User: The target is a DivIVA domain-containing protein from Micromonosporaceae.

Target sequence: MSRDFVVVLRGYNRAEVDQVVALAEEALASGNSVSQAAARTAISEAGFSVALRGYDRGEVDQELARLLEKLG

Starting nanobody, numbered sequentially: QLQLVESGGGLVQAGGSLRLSCTASGFARYMGWFRQGPGKEREFVASINSFTGSTYYADSVKGRFTISRDNAKNTLYLQMNSLKSEDTAVYYCAATNSWGYRGEEEYDYWGKGTRVTVSS

The predicted pose of the binder on its target:
């Protein structure tokens, strides 16, 4: 699933965000409970650096909150 | 909402130490310290992830300041050693539930600040 975050000046590091989102989407697609627990932990523990060209912080925060709800 | 109350500021001689405290009324993913010196913009000092305990520091304080958190007391600390006149500032406790940890824009909750003056 491709990400749809807007790229802005001084947003979240794209590679860091992509890694966490991909893990969560793979876990949800698999339905595997171990993978979903690992993804929930990864989101909960994540923190993103600011990059000159990065993802909009509000959009990422909203998507991560949504993914946490789905991972249960 | 989330309330933050700083304490521990004061006057200290260069080379001395001071410990700041910040009591929080609730949980936040990141808690941190910012400071604003005379005639300067507010700048990041340190932050800690409440889940992992991972810490982040501005280069100007690395090795001299230590951030820590007591989860049971919901209290954030900043141990400041080897203080310099350049450390003179109002120090602000800040907190956020966002996934950013360094940018002032990422922090939603702010204390009123505690003044630290380092005399030569």
């Amino acid at each position: 699933m491709s990400r749809d975050f807007v790229v802005v000046l001084r947003g979240y590091n794209r590679a860091e965000v992509d890694q966490v989102v991909a893990l969560a989407e793979e876990a949800l697609a698999s339905g595997n409970s171990v993978s979903q627990a690992a993804a929930r932990t990864a989101i909960s523990e994540a923190g993103f650096s600011v990059a000159l060209r990065g993802y909009d912080r509000g959009e990422v925060d909203q998507e991560l909150a949504r993914l946490l709800e789905k991972l249960g | 909402q989330l309330q933050l109350v700083e304490s521990g500021g004061g006057l200290v001689q260069a080379g001395g130490s001071l410990r700041l405290s910040c009591t929080a009324s609730g949980f936040a993913r990141y808690m941190g310290w910012f400071r604003q010196g005379p005639g300067k913009e507010r700048e990041f000092v340190a932050s800690i992830n409440s889940f992992t305990g991972s810490t982040y520091y501005a280069d100007s304080v690395k090795g001299r300041f230590t951030i820590s958190r007591d989860n049971a007391k919901n209290t954030l600390y900043l141990q400041m050693n080897s203080l310099k006149s350049e450390d003179t500032a109002v120090y602000y406790c800040a907190a956020t539930n966002s996934w950013g940890y360094r940018g002032e824009e990422e922090y939603d909750y702010w204390g009123k600040g505690t003044r630290v003056t380092v005399s030569s």

Model: All structures here are computer models, and the effects on binding are predicted from them rather than measured.

User: What does W to F at position 99 of the binder do?

Model: It is predicted to weaken binding greatly. The binder's W99 nestles among target residues Y12, I43, A46, F48, D61, L64 and L68, and hydrogen-bonds to the I43 backbone. Phenylalanine is smaller and lacks the ring NH, which may be why this candidate has no reliable bound model. The starting design remains the template.

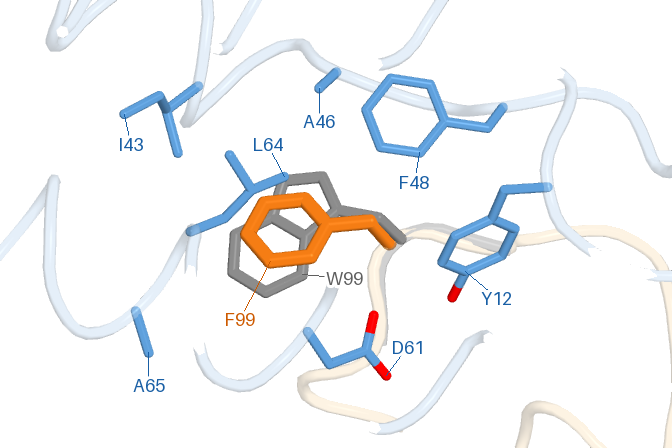
W to F at 99, old side chain gray and new orange, with target Y12, I43, A46, F48, D61, L64 and A65 in blue. These views use one predicted model apiece and draw its polar contacts as dashes; the text counts only contacts that most of the models share.

User: What about T to V at position 52 with E to R at position 105?

Model: Predicted binding is reduced. In the template, T52 rests against target E45, and E105 grazes target R57. The new contacts are uncertain; losing a hydroxyl or bringing a positive charge near R57 could each be responsible.

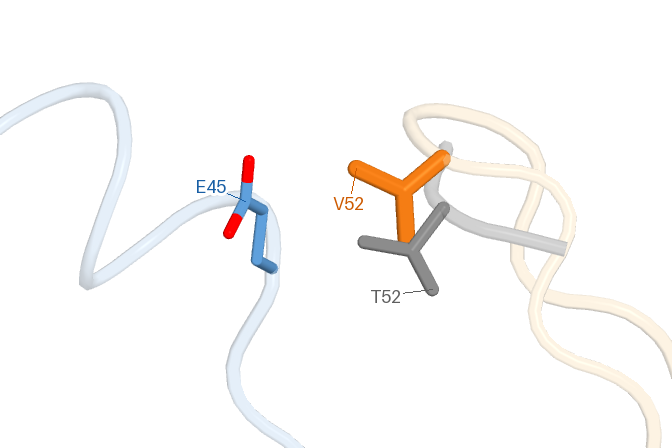
T to V at 52, beside target E45.

User: And F to T at position 51 with E to R at position 106?

Model: The pair is predicted to be deleterious. Binder F51 lies against target S44, while E106 hydrogen-bonds to target Y12 and forms a salt bridge with R57. The candidate cannot be placed with confidence, but threonine offers less packing surface and arginine would plausibly repel R57.

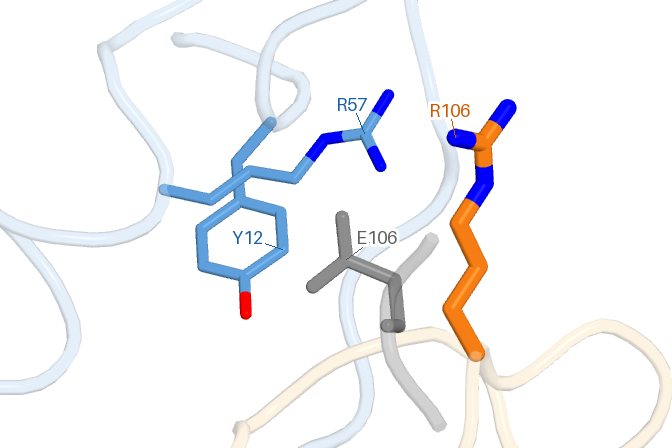
E to R at 106, with target Y12 and R57.

User: How does E to D at position 105 fare?

Model: Predicted binding is essentially unchanged. Aspartate forms a salt bridge with target R57, which the glutamate only skims, yet that contact brings no clear gain. The template keeps E105.

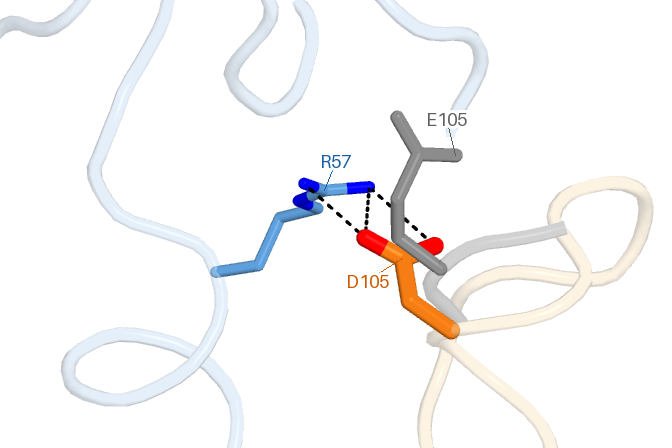
E to D at 105, near target R57.

User: What about W to Y at position 99 plus Y to P at position 101?

Model: Predicted binding is sharply reduced, and no dependable complex emerges. The candidate gives up both the tryptophan in the target's largely hydrophobic pocket and the tyrosine lying along target G47, F48 and S49. Either loss could contribute.

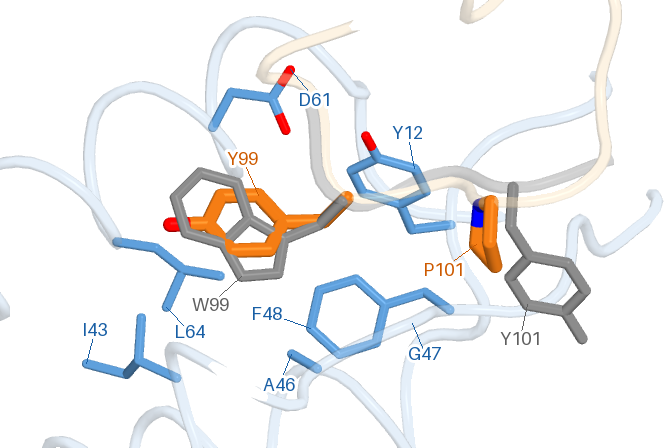
W to Y at 99 and Y to P at 101, with target Y12, I43, A46, G47, F48, D61 and L64.

User: And R to K at position 29 with S to I at position 98?

Model: Together they are predicted to be strongly deleterious. Binder R29 hydrogen-bonds to the backbone of target S44, and S98 sits at the edge of target Y12 and D61. Lysine may miss that bond, or branched isoleucine may crowd its neighbors, but the modelled complex is too uncertain to tell.

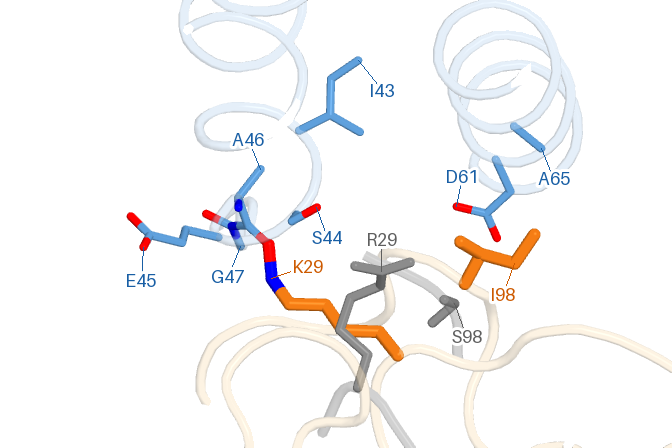
R to K at 29 and S to I at 98, with target I43 through G47, D61 and A65.

User: What happens with Y to H at position 101 and E to I at position 106?

Model: This candidate is predicted to weaken binding, and its placement is unresolved. Isoleucine cannot reproduce the polar bonds from binder E106 to target Y12 and R57, and histidine may cover target G47 through S49 less well than tyrosine.

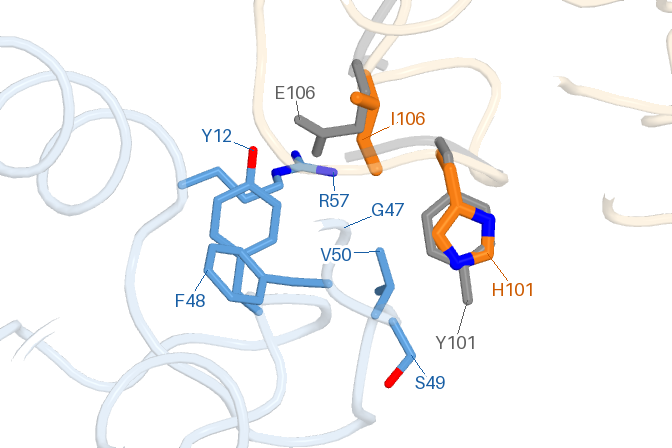
Y to H at 101 and E to I at 106, with target Y12, G47 through V50, and R57.

User: And Y to P at position 101 alone?

Model: Predicted binding is reduced, with no trustworthy bound arrangement. Proline restricts the backbone and may bend the loop away from target G47, F48 and S49, where the tyrosine rests. The loss is smaller than when W99 also becomes tyrosine, suggesting that the substitution at 99 has its own cost.

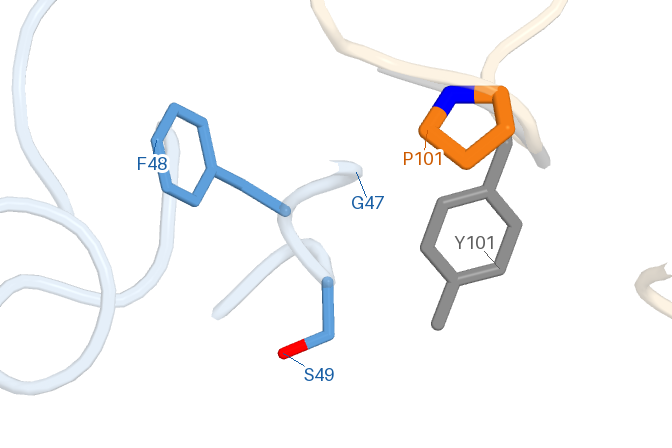
Y to P at 101, beside target G47, F48 and S49.

User: What does T to S at position 52 do?

Model: It is predicted to strengthen binding greatly. Serine touches target E45 as threonine does, and binder N49 now also settles against E45. Removing the methyl group while keeping the hydroxyl may let this loop fit more closely. This candidate becomes the template.

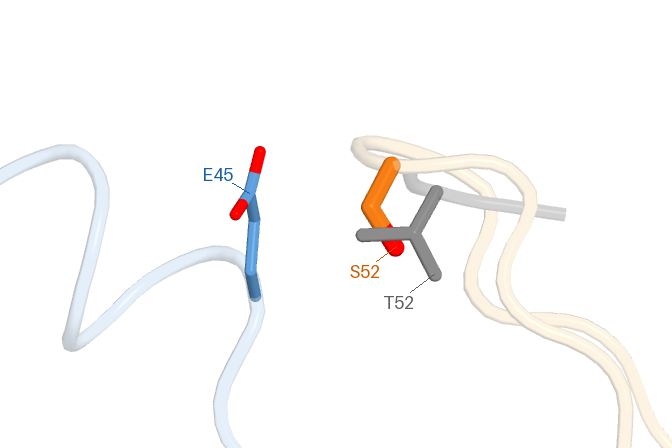
T to S at 52, beside target E45.

User: How about S to D at position 98?

Model: The substitution is predicted to be neutral. Aspartate presses against target D61, which serine scarcely reaches, but repulsion between the two acids may cancel the added contact. The template retains S98.

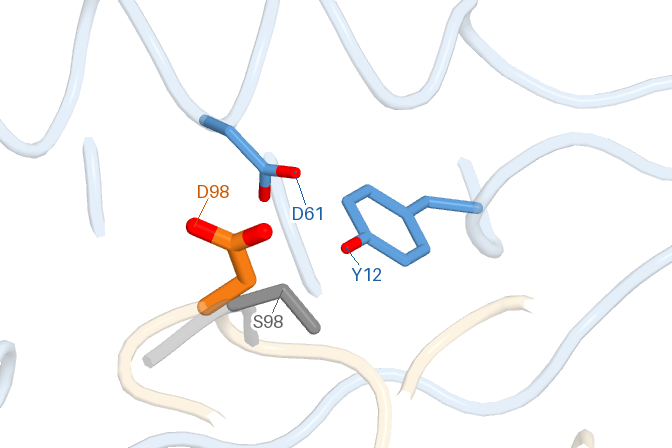
S to D at 98, with target Y12 and D61.

User: And G to E at position 103?

Model: Predicted binding is much improved. Glycine has no lasting contact with the target, whereas glutamate forms a salt bridge with target R10 and leans on V50. These additions appear to outweigh a lost hydrogen bond between binder E106 and target Y12. E103 joins S52 in the template.

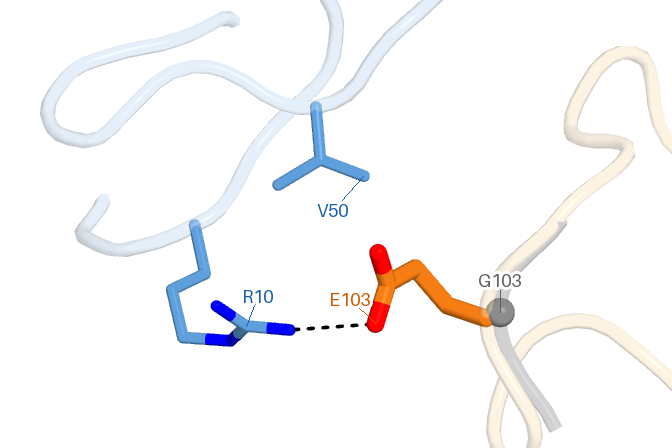
G to E at 103, with target R10 and V50.

User: What about F to M at position 51?

Model: It is predicted to weaken binding. Methionine only brushes target S44, against which phenylalanine sits, and binder N49 loses its packing against target E45. The flat, rigid ring probably supports this patch better than a flexible chain.

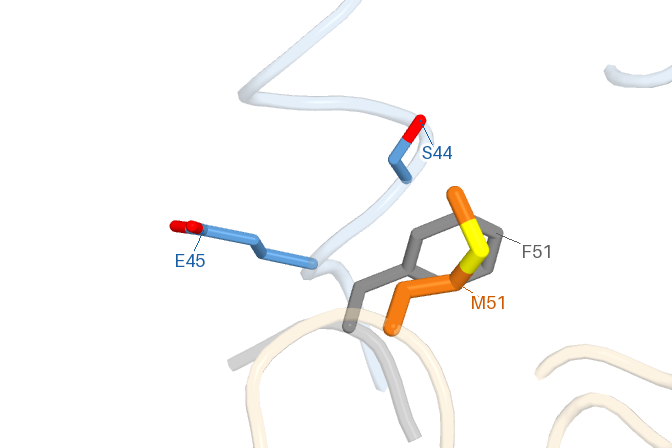
F to M at 51, near target S44 and E45.

User: And G to Y at position 100 with E to K at position 105?

Model: Predicted binding is greatly reduced. In the current template, the G100 backbone hydrogen-bonds to target Y12, and E105 forms a salt bridge with target R57. Tyrosine may not fit in glycine's space and lysine may repel R57, though there is no reliable structure to confirm either.

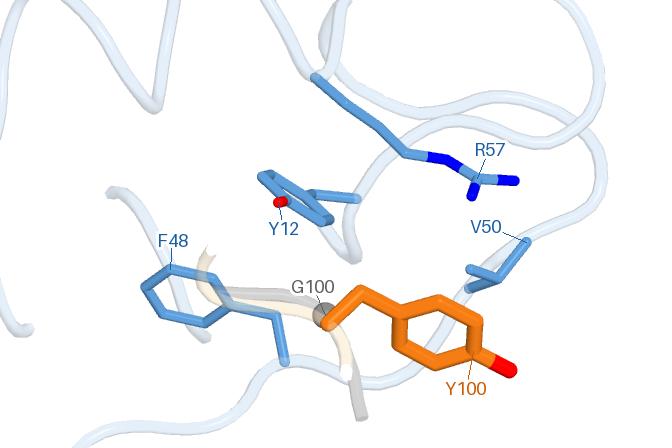
G to Y at 100, with target Y12, F48, V50 and R57.

User: How does N to D at position 49 fare?

Model: It is predicted to be highly deleterious. Binder N49 lies against target E45 and hydrogen-bonds to its backbone. Aspartate's contacts are uncertain, but it lacks the amide donor and would put negative charge beside a glutamate, both plausible penalties.

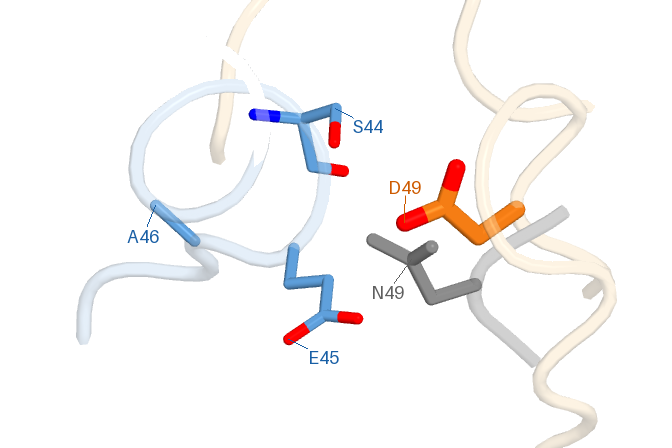
N to D at 49, with target S44, E45 and A46.

User: What about Y to R at position 30 with Y to I at position 101?

Model: The pair is predicted to be beneficial. Binder Y30 hydrogen-bonds to the backbone of target A46 and G47 and rests on G47, which R30 merely grazes. I101 keeps the tyrosine's packing against target G47 and F48. These contacts do not explain the gain, and neither substitution can be credited alone. Both enter the template.

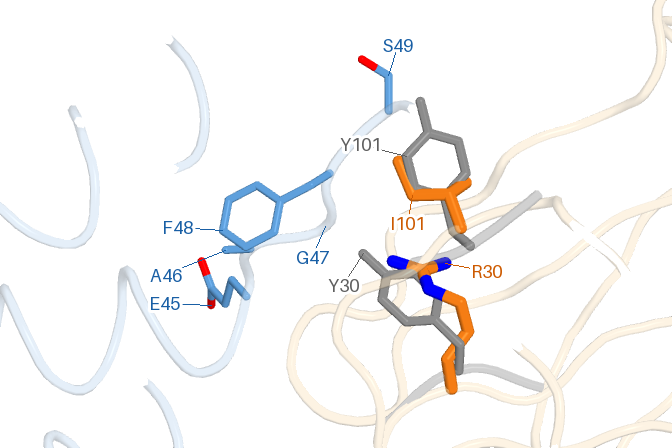
Y to R at 30 and Y to I at 101, with target E45 through S49.

User: And W to L at position 99 with E to D at position 103?

Model: This is predicted to weaken binding severely, leaving no convincing complex. Leucine probably underfills the pocket that W99 occupies, and the shorter aspartate may struggle to reach target R10 and V50 as E103 does.

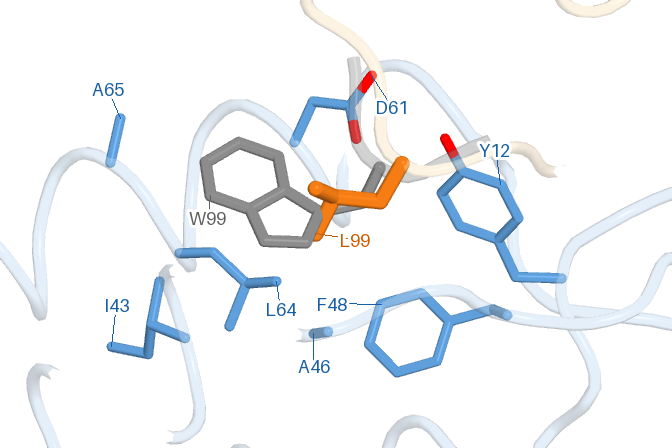
W to L at 99, with target Y12, I43, A46, F48, D61, L64 and A65.

User: What does S to Y at position 98 do?

Model: Predicted binding is sharply reduced. Tyrosine makes fuller contact with target D61 than serine does, but the backbone of binder W99 loses its hydrogen bonds to target Y12 and D61. The bulky ring seems to push its neighbor out of position.

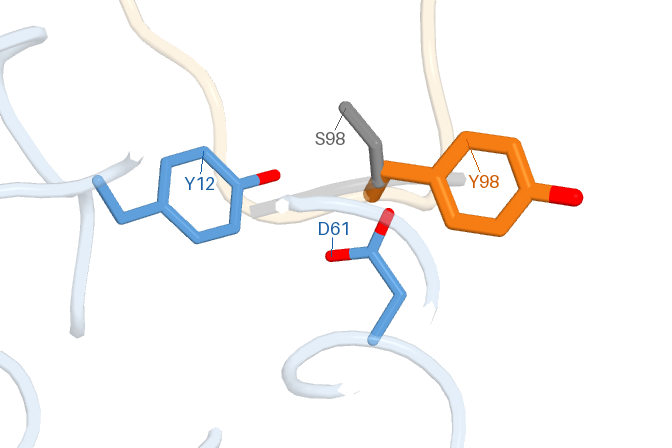
S to Y at 98, with target Y12 and D61.

User: Which candidate is best overall?

Model: The current template, whose predicted binding is greatly improved over the start, with a confidently modelled interface. It carries Y to R at position 30, T to S at position 52, Y to I at position 101 and G to E at position 103.

Its sequence: QLQLVESGGGLVQAGGSLRLSCTASGFARRMGWFRQGPGKEREFVASINSFSGSTYYADSVKGRFTISRDNAKNTLYLQMNSLKSEDTAVYYCAATNSWGIREEEEYDYWGKGTRVTVSS

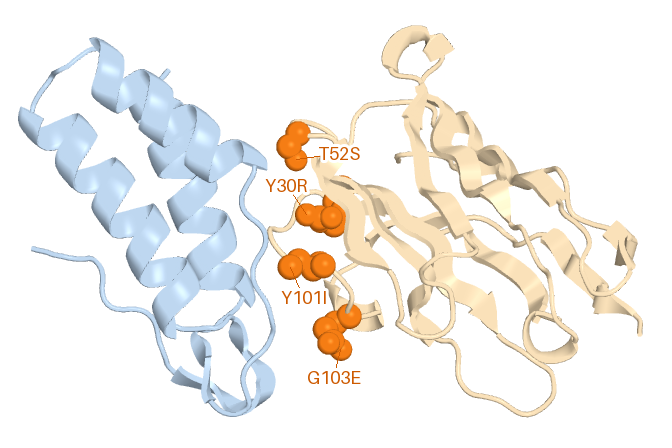
The whole final complex, target pale blue and binder pale orange, with side chains that differ from the start as orange spheres.

User: What does this target want from a binder?

Model: The predictions favor tryptophan at binder position 99, filling the pocket around target I43, F48 and L64 and donating a hydrogen bond. Its neighbors appear best kept small, with serine or aspartate at 98 and glycine at 100, so that the loop backbone can reach target Y12 and D61. Isoleucine or tyrosine at 101 covers target G47 and F48. Acidic side chains suit the target's arginines: binder E103 pairs with R10, and E105 and E106 with R57.

Along target S44 through A46, the predictions favor hydrogen-bond donors at binder R29 and N49, phenylalanine at 51 and serine at 52. They argue against bulk at 98, a smaller side chain at 99, proline at 101, methionine at 51 and aspartate at 49. Positive charge at 105 or 106 also looks unfavorable, although that evidence comes only from paired substitutions.